# Nanobody loops on an archaeal Lrp/AsnC regulator

The target is an archaeal transcriptional regulator of the Lrp/AsnC family: MEKNEDYERILSTYYGENQVVAVMMLKIDTKEAEEIAKMIAKFDVVEELFMVTGEVDIILKARFENYKALKTFILDLNTVKGIKETKTMTVVTPFKENGTVLFSQ

The starting nanobody, numbered sequentially rather than by an antibody scheme: DVQLQESGGGSVQAGGSLTLSCTASGLGIIFIDVGWYRQAPGKERELIATISYLRKANYKDSVQGRFIITRDNTGDNTKSTVTLQMNRLKPEDTAVYYCNTYNVFTEKETWGQGTRVTVSS

Here is the predicted structure of the unmutated complex.
């Protein structure tokens, strides 16, 4: 119980209150995918952005100051012609990010 | 569509300070970089500062350390207020100052109306 409190304190310090990390999967018309990826790359909320193989075309990780900003970003992306589908998952607990372990040992 | 409105221009003696404000609204504005440009008489418009959603600022060398750009995205997430605090002003800072954004969703550049700053010796 005491060990779990230390773990959560470290995570709270690392992410700050109300911050949201999201992973988004985009299905995009193939001919437009590179152009749309370059557009998305211009937002500093987007920390990682990859064109991938499989059923989706782009996977990105983004960080928002609150859930309202995430929701606004999703709505803004949905206005882009060529984006067929978006799927968004919020990160519940980050264990490792950018090569950094996020829990105490 | 994005709307930009500047304010805060005026006249000041060299060494003085002024604060410019740019109120921005529209599609995607909270995620879009906002820039300040200036145009001195007979010269081309030049970019002097930018600020991102995460408030990452970039400055032209000629204003680095004297000007401070800040950003507030409070409210309903459709508005931004971008402020340019100009300190230790010099006569060469005399110009019309414009805020500007490039909306990456619409590929459209938008400019404010401009606000005049005059710095006398």
């Amino acid at each position: 119980m005491e060990k779990n409190e230390d773990y959560e304190r470290i995570l709270s310090t690392y992410y700050g209150e109300n911050q949201v990390v999201a992973v988004m999967m985009l299905k995009i018309d193939t001919k437009e995918a590179e152009e749309i990826a370059k557009m998305i790359a211009k937002f500093d909320v987007v920390e990682e952005l990859f064109m991938v193989t499989g059923e989706v075309d782009i996977i990105l990780k983004a960080r928002f100051e609150n859930y309202k900003a995430l929701k606004t970003f999703i709505l803004d992306l949905n206005t882009v012609k060529g984006i067929k589908e978006t799927k968004t998952m919020t990160v519940v607990t980050p264990f490792k990010e950018n090569g950094t372990v996020l829990f105490s040992q | 569509d994005v709307q930009l409105q500047e304010s805060g221009g005026g006249s000041v003696q060299a060494g003085g300070s002024l604060t410019l404000s740019c109120t921005a609204s529209g599609l995607g504005i909270i995620f879009i970089d906002v820039g300040w440009y200036r145009q001195a008489p007979g010269k081309e418009r030049e970019l002097i500062a930018t600020i991102s959603y995460l408030r990452k600022a970039n400055y032209k060398d000629s204003v680095q350390g004297r000007f401070i750009i800040t950003r507030d995205n409070t409210g309903d997430n459709t508005k931004s207020t971008v402020t340019l605090q100009m300190n230790r002003l010099k006569p060469e800072d005399t110009a019309v100052y414009y805020c500007n954004t490039y909306n990456v969703f619409t590929e459209k550049e938008t400019w404010g109306q401009g606000t005049r700053v005059t710095v006398s010796s």

All structures and binding outcomes here come from computation, not experiment.

## CDR1 and CDR2

The first variant, Tyr53→Glu, was predicted to bind more weakly than the starting nanobody. In CDR2, Tyr53 had rested against the target's Val45 and Glu65, while the variant could not be placed reliably. Glutamate probably suffered both from lacking a ring and from bringing negative charge near Glu65.

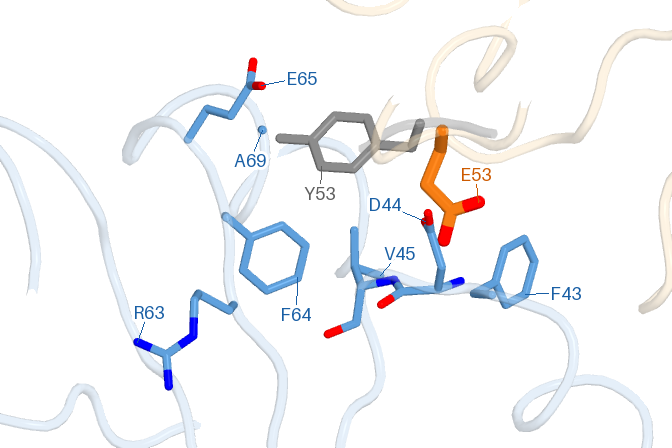
Tyr53→Glu laid onto the earlier pose near target Val45 and Glu65, with the old side chain gray, the new one orange and target residues blue. In every panel, a dashed line is a polar contact in that particular model; the text follows the consensus of the predictions, so the two can differ.

Predicted affinity was lower for Leu27→Phe + Phe31→Tyr + Tyr53→Arg. Leu27 had only grazed the target, but the nanobody's Phe31 sat among target Phe43, Val45, Phe64, Ala69, Thr72 and Phe73. An added hydroxyl may be costly in such a nonpolar patch, though with three substitutions and no trustworthy model, the cause stayed open.

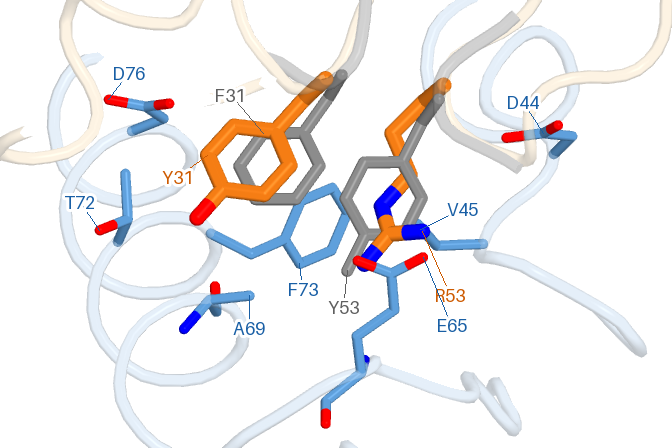
Phe31→Tyr and Tyr53→Arg overlaid on the earlier pose, with target Val45, Glu65 and Phe73.

Gly28→Arg + Ile30→Tyr + Ser52→Asn was predicted to bind worse, so the starting nanobody remained the working design. Gly28 had hydrogen-bonded through its backbone to the target's Asp76, Ile30 had brushed Thr72, and Ser52 had bonded to Asp44. Larger residues could have crowded these sites, but the new arrangement was uncertain.

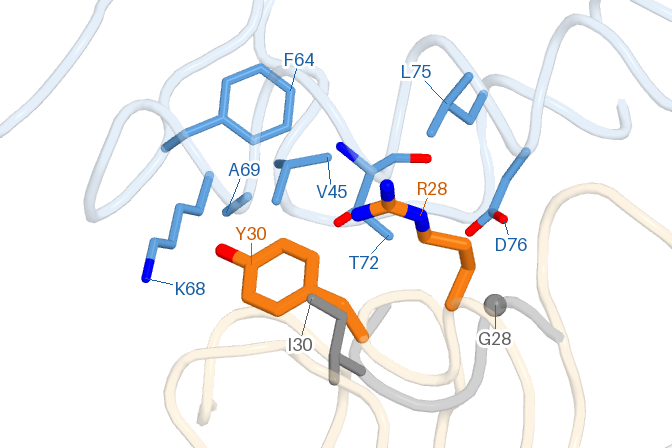
Ile30→Tyr and Gly28→Arg on the earlier pose, near target Thr72 and Asp76.

## Around the target's Phe43 and Asp44

Leu54→Ser + Ala57→Thr + Phe105→Tyr was predicted to bind more tightly and became the working design. Ser54 kept leucine's backbone hydrogen bond to the target's Asp44 and replaced its packing with a further hydrogen bond, a natural pairing of hydroxyl and carboxylate. In CDR3, Tyr105 retained phenylalanine's contacts with target Phe43, Asp76 and Val80 and also reached Met39. Position 57 had no lasting contact before or after. This variant alone could not apportion the gain.

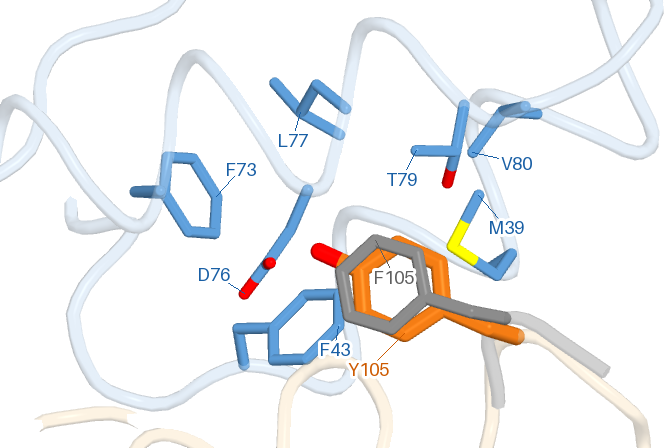
Phe105→Tyr beside target Met39, Phe43, Asp76 and Val80.

Leu27→Arg + Tyr53→Met + Arg55→Pro was predicted to be severely damaging. In the working design, Leu27 leaned on the target's Asp76, Tyr53 both packed against Glu65 and bonded to its backbone, and Arg55 formed a salt bridge with the same glutamate. The variant had no dependable binding geometry. Proline cannot supply that salt bridge and restricts the backbone, making it one plausible cause.

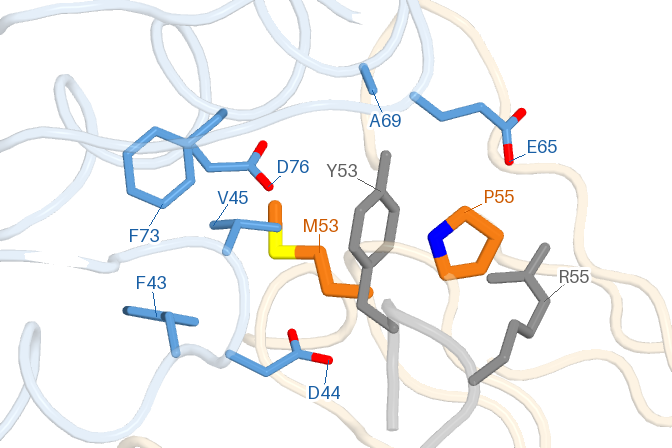
Tyr53→Met and Arg55→Pro near target Asp44, Val45 and Glu65.

Ile32→Leu alone gave much lower predicted affinity. The CDR1 isoleucine had packed against the target's Phe43, and no convincing complex emerged with leucine. The two are equally large and similarly hydrophobic, so branching close to the backbone may have mattered for fit or loop shape.

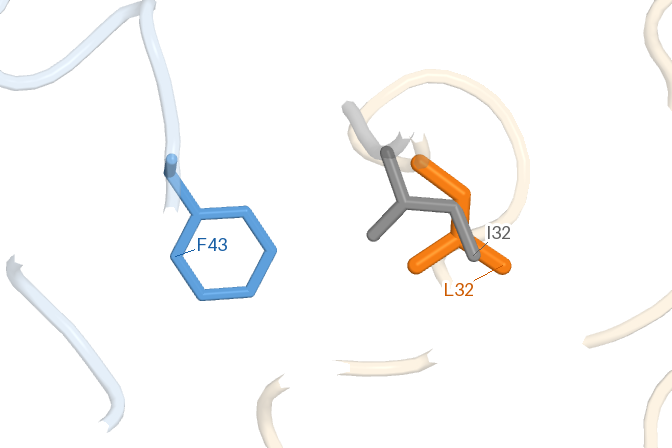
Ile32→Leu superimposed on the earlier pose beside target Phe43.

The reversion Ser54→Leu was predicted to bind far more weakly. It removed the hydroxyl available to the target's Asp44 and left the nanobody's placement unclear. This supported serine's value alongside Thr57 and Tyr105, although leucine had been compatible with an interface in the starting design.

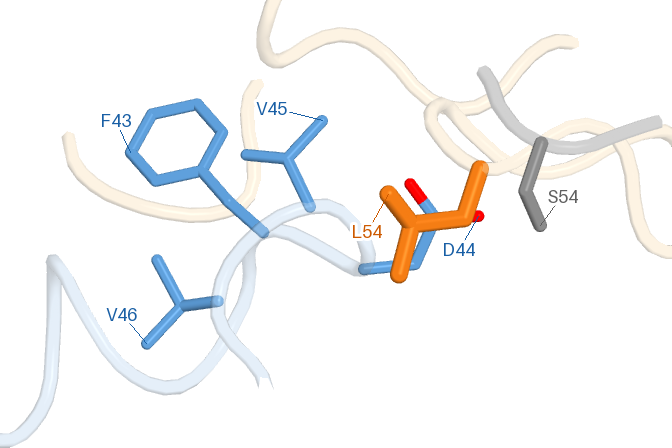
Ser54→Leu on the earlier pose, with target Phe43, Asp44 and Val45.

## The CDR3 flank and neighboring loops

Arg55→His + Tyr105→Asp + Glu107→Arg was far inferior by the score. The nanobody's Glu107 had lain near the target's like-charged Glu35, so arginine there might have relieved repulsion. However, histidine is a poor stand-in for Arg55's salt bridge, and aspartate put a charge where Tyr105 had met target Met39, Phe43 and Val80. Without a credible model, these effects could not be separated.

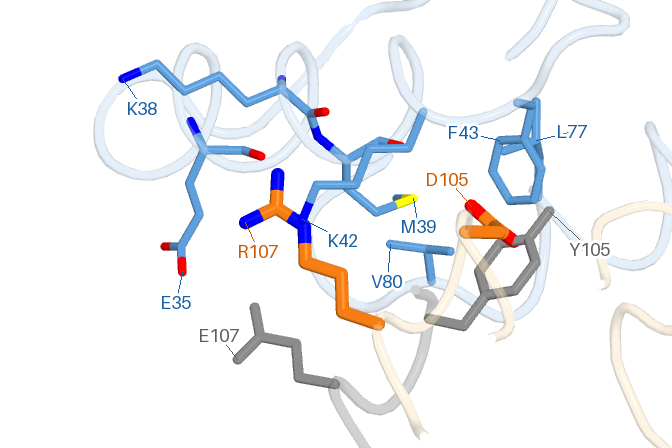
Tyr105→Asp and Glu107→Arg overlaid on the earlier pose near target Glu35, Met39 and Phe43.

Gly28→Thr + Phe31→Pro + Tyr53→Asp was predicted to bind much worse and had no settled position on the target. It removed the rings that had covered the Phe43 and Phe73 patch and the area around Val45, and it altered the glycine bonded to Asp76. Lost packing and a stiffer CDR1 were both possible explanations.

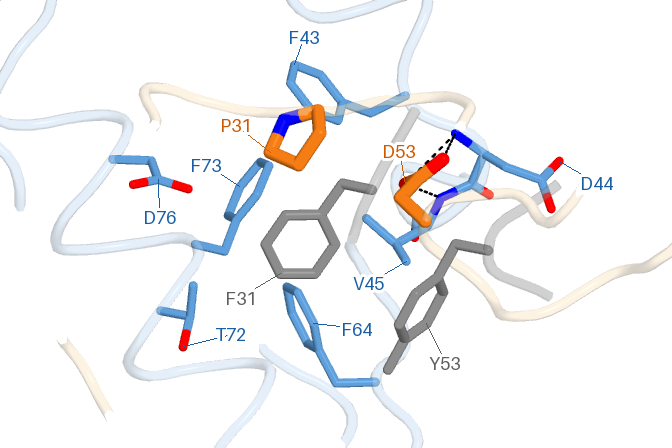
Tyr53→Asp and Phe31→Pro with target Phe43, Val45 and Phe73.

Predicted affinity fell sharply with Ile32→Gly + Ser52→Lys + Tyr53→Lys. Lysines might seem suited to the target's Asp44 and Glu65, but they replaced residues already hydrogen-bonded there, while glycine left no side chain for Phe43. No reliable contacts could be assigned, suggesting that opposite charge was not enough to offset these losses.

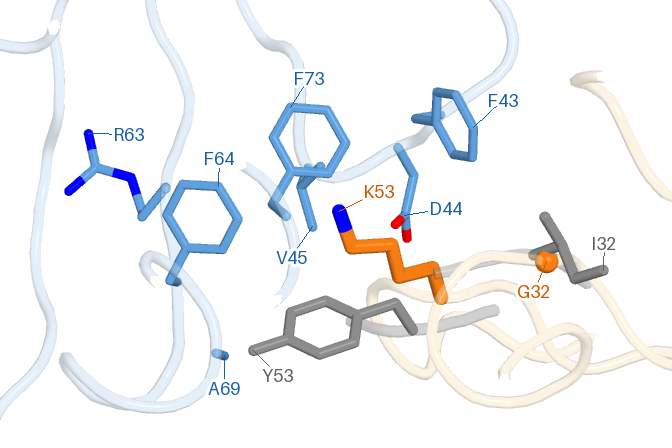
Tyr53→Lys and Ile32→Gly on the earlier pose, near target Phe43, Asp44 and Val45.

Ser52→Gly + Ser54→Asn + Tyr105→Ser was also predicted to be heavily damaging. Both serines facing the target's Asp44 were replaced, and the ring spanning Met39, Phe43 and Val80 shrank to a small polar group. Either loss could have contributed, and the modelled complex was too uncertain to distinguish them.

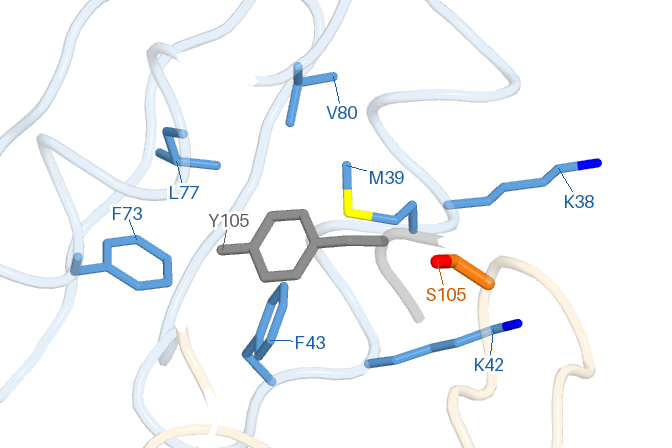
Tyr105→Ser laid over the earlier pose, with target Met39, Phe43 and Val80.

## Side chains near the target's Lys42 to Val45

With Ile32→Tyr, the nanobody was predicted to bind far worse. A ring might have stacked on the target's Phe43 where isoleucine had packed, but no clear docking resulted. Together with the leucine result, this suggested that the working design depended on isoleucine's particular shape.

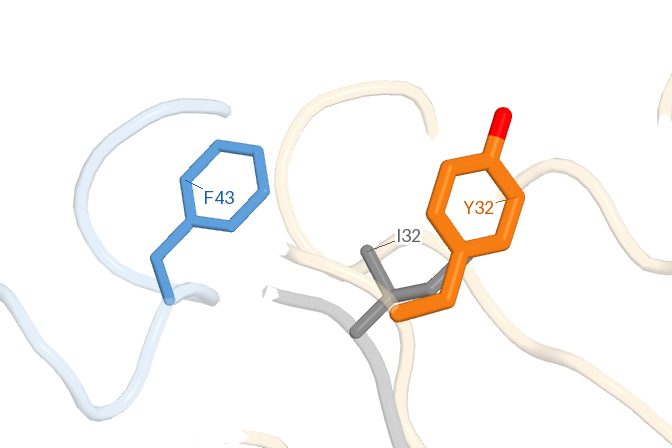
Ile32→Tyr on the earlier pose beside target Phe43.

Phe31→Met + Tyr53→Ile + Tyr102→Trp scored as markedly inferior. Methionine and isoleucine preserved hydrophobic character but gave up the flat rings that had met the target around Val45. Tyr102, in CDR3, had only skimmed the target's Lys42. The variant's own contacts remained unresolved.

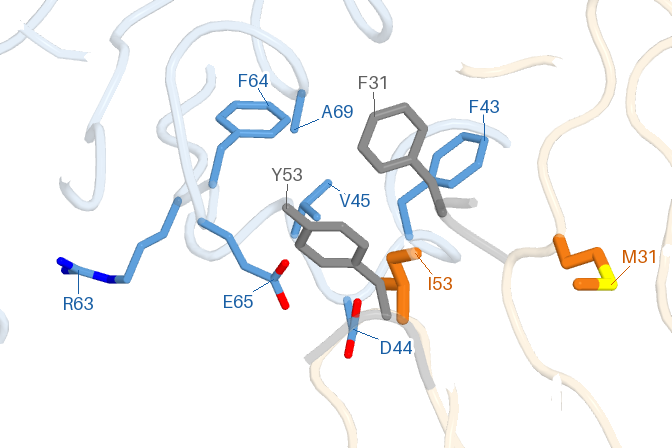
Tyr53→Ile and Phe31→Met overlaid on the earlier pose near target Phe43, Val45 and Glu65.

On its own, Tyr102→Trp was predicted to bind much more weakly, again without a reliable placement. The tyrosine's slight contact with the target's Lys42 did not explain so large an effect. Since this substitution was enough to do harm, the preceding variant said little about Met31 or Ile53.

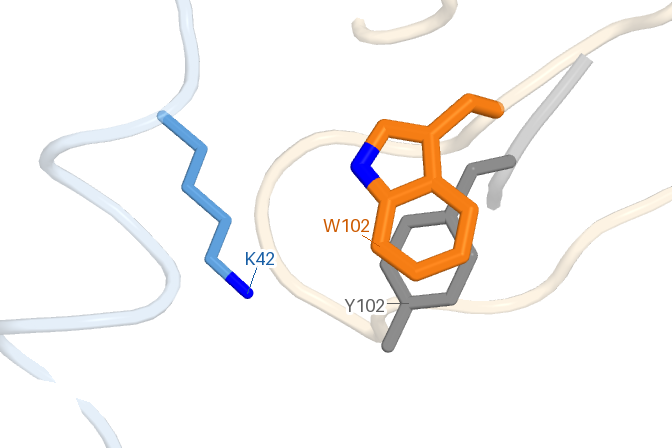
Tyr102→Trp on the earlier pose, next to target Lys42.

Ser52→His lowered predicted affinity, leaving the working design unchanged. Serine had hydrogen-bonded to the target's Asp44, whereas histidine's position was uncertain. Histidine can also donate a hydrogen bond, but its bulk and longer reach may have fitted this site poorly.

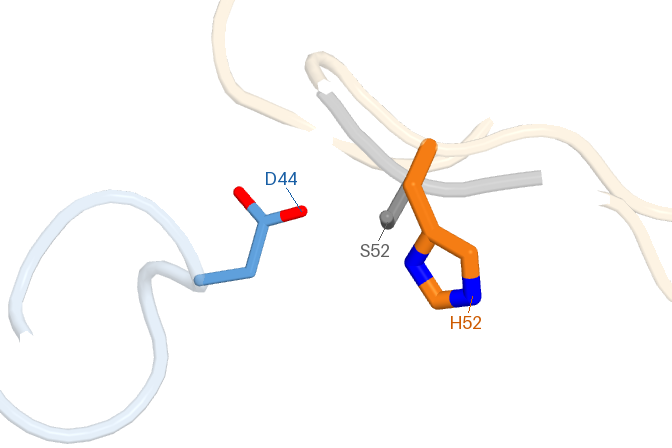
Ser52→His beside target Asp44.

## CDR1 and position 104 of CDR3

Leu27→Thr + Ile30→Ser + Val104→Phe was predicted to be advantageous and was carried forward. Thr27 gave up leucine's contact with the target's Asp76. Ser30, replacing an isoleucine that had barely reached Thr72, packed against Asp76 and hydrogen-bonded to it through both backbone and side chain. Phe104 met the same target residues as valine had: Met39, Lys42 and Phe43.

The nanobody also shifted. Its Phe31 gained contacts with target Met39, Asp76 and Val80, while Ile32 left Phe43, Tyr53 left Val45, and Ser54 lost its backbone bond to Asp44. Polar pairing with Asp76 was a plausible benefit, but the gain belonged to the combination.

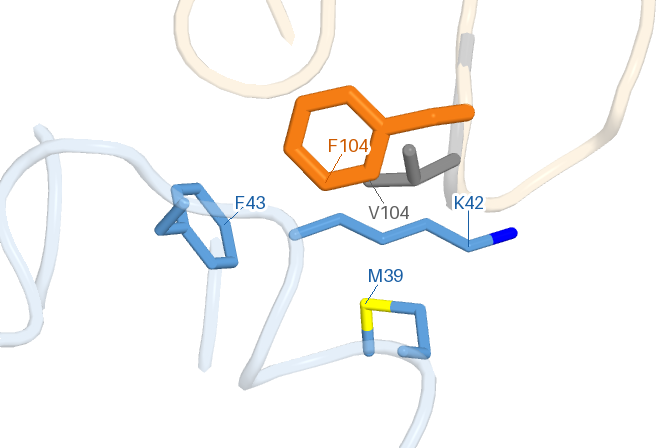
Val104→Phe against target Met39, Lys42 and Phe43.

Phe104→Pro was predicted to bind far more weakly than this new working design. Phenylalanine had covered the target's Met39, Lys42 and Phe43, but the proline variant produced no convincing complex. Proline's constrained backbone and missing amide hydrogen may have disturbed CDR3, since the similarly small valine had been accommodated earlier.

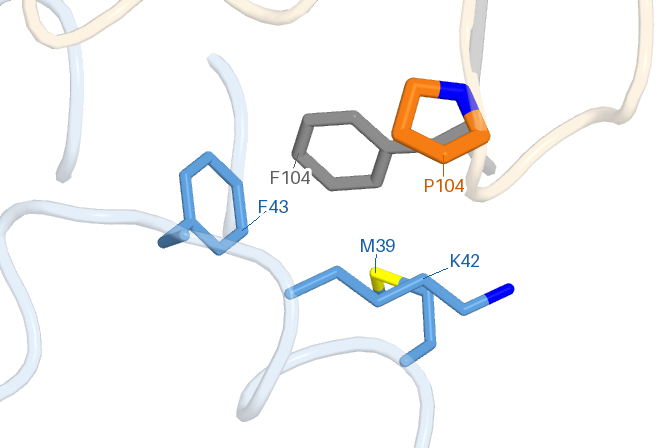
Phe104→Pro on the earlier pose, with target Met39, Lys42 and Phe43.

Phe104→Leu raised predicted affinity and became the working design. Leucine no longer touched the target's Met39, but it kept Lys42 and Phe43 and added a backbone hydrogen bond to Lys42. Elsewhere, the backbones of the nanobody's Gly28 and Ile29 bonded to target Asp76, and Ser30 traded packing on Asp76 for Thr72. Phe31 lost target Met39, and framework Asn73 lost a backbone bond to target Lys68. The smaller, still hydrophobic side chain may have let the loops settle more favorably.

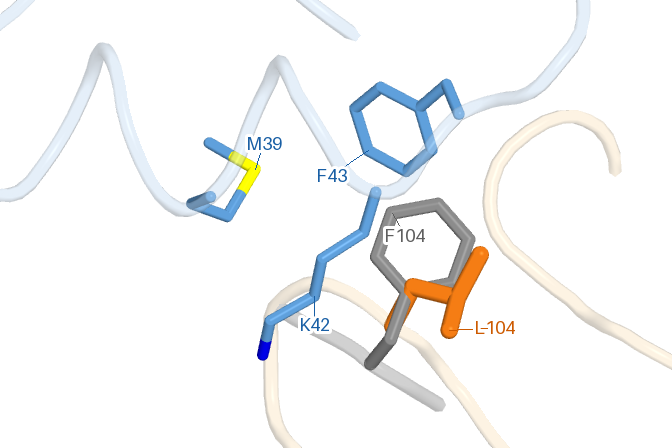
Phe104→Leu beside target Met39, Lys42 and Phe43.

The reversion Thr27→Leu was predicted to be strongly damaging and was not kept. Threonine had only just touched the target's Asp76, and the leucine variant could not be positioned with confidence. Direct contacts did not account for this. Leucine had served in earlier designs, so the preference may have been specific to the altered CDR1 and shifted pose.

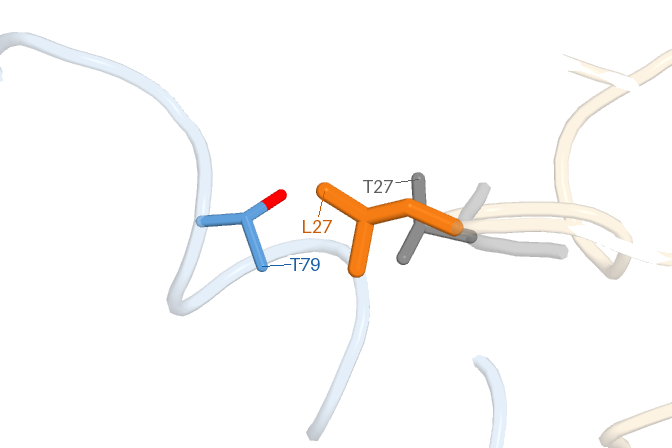
Thr27→Leu overlaid on the earlier pose near target Thr79.

## The complete interface

The best design overall carried Leu27→Thr + Ile30→Ser + Leu54→Ser + Ala57→Thr + Val104→Leu + Phe105→Tyr. It was predicted to bind far better than the start, with moderate confidence in the modelled interface.

Its sequence: DVQLQESGGGSVQAGGSLTLSCTASGTGISFIDVGWYRQAPGKERELIATISYSRKTNYKDSVQGRFIITRDNTGDNTKSTVTLQMNRLKPEDTAVYYCNTYNLYTEKETWGQGTRVTVSS

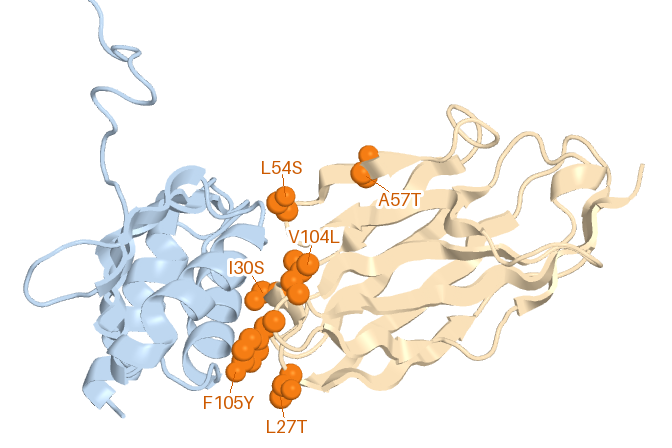
The whole final complex, with the target pale blue, the nanobody pale orange and side chains that differ from the start as orange spheres.

The predictions favored hydrophobic side chains over the target's nonpolar patch. The nanobody's Phe31 ended up against target Phe43, Phe73, Leu77 and Val80, and Leu104 against Lys42 and Phe43. Tyr105 covered Met39 and Val80 and bonded to the backbone of Lys81. Tyr53 packed on target Phe64 and Ala69, and every variant that replaced it scored worse.

At the target's aspartates, the models favored small hydrogen-bond donors: Ser52 and Ser54 for Asp44, and Ser30 with the backbone of positions 28 to 30 for Asp76. Salt bridges joined the nanobody's Arg55 to target Glu65 and its Glu107 to target Lys42. Framework residues contributed too, with Thr74 and Gly75 bonding to target Lys68 and Asn77 resting on Thr72 and Leu75.

In the backgrounds tried, the predictions disfavored glutamate at nanobody position 53, histidine at 52, leucine at 54 and proline at 104. They also argued for keeping Thr27, Ile32 and Tyr102, where single substitutions were costly despite little direct contact with the target.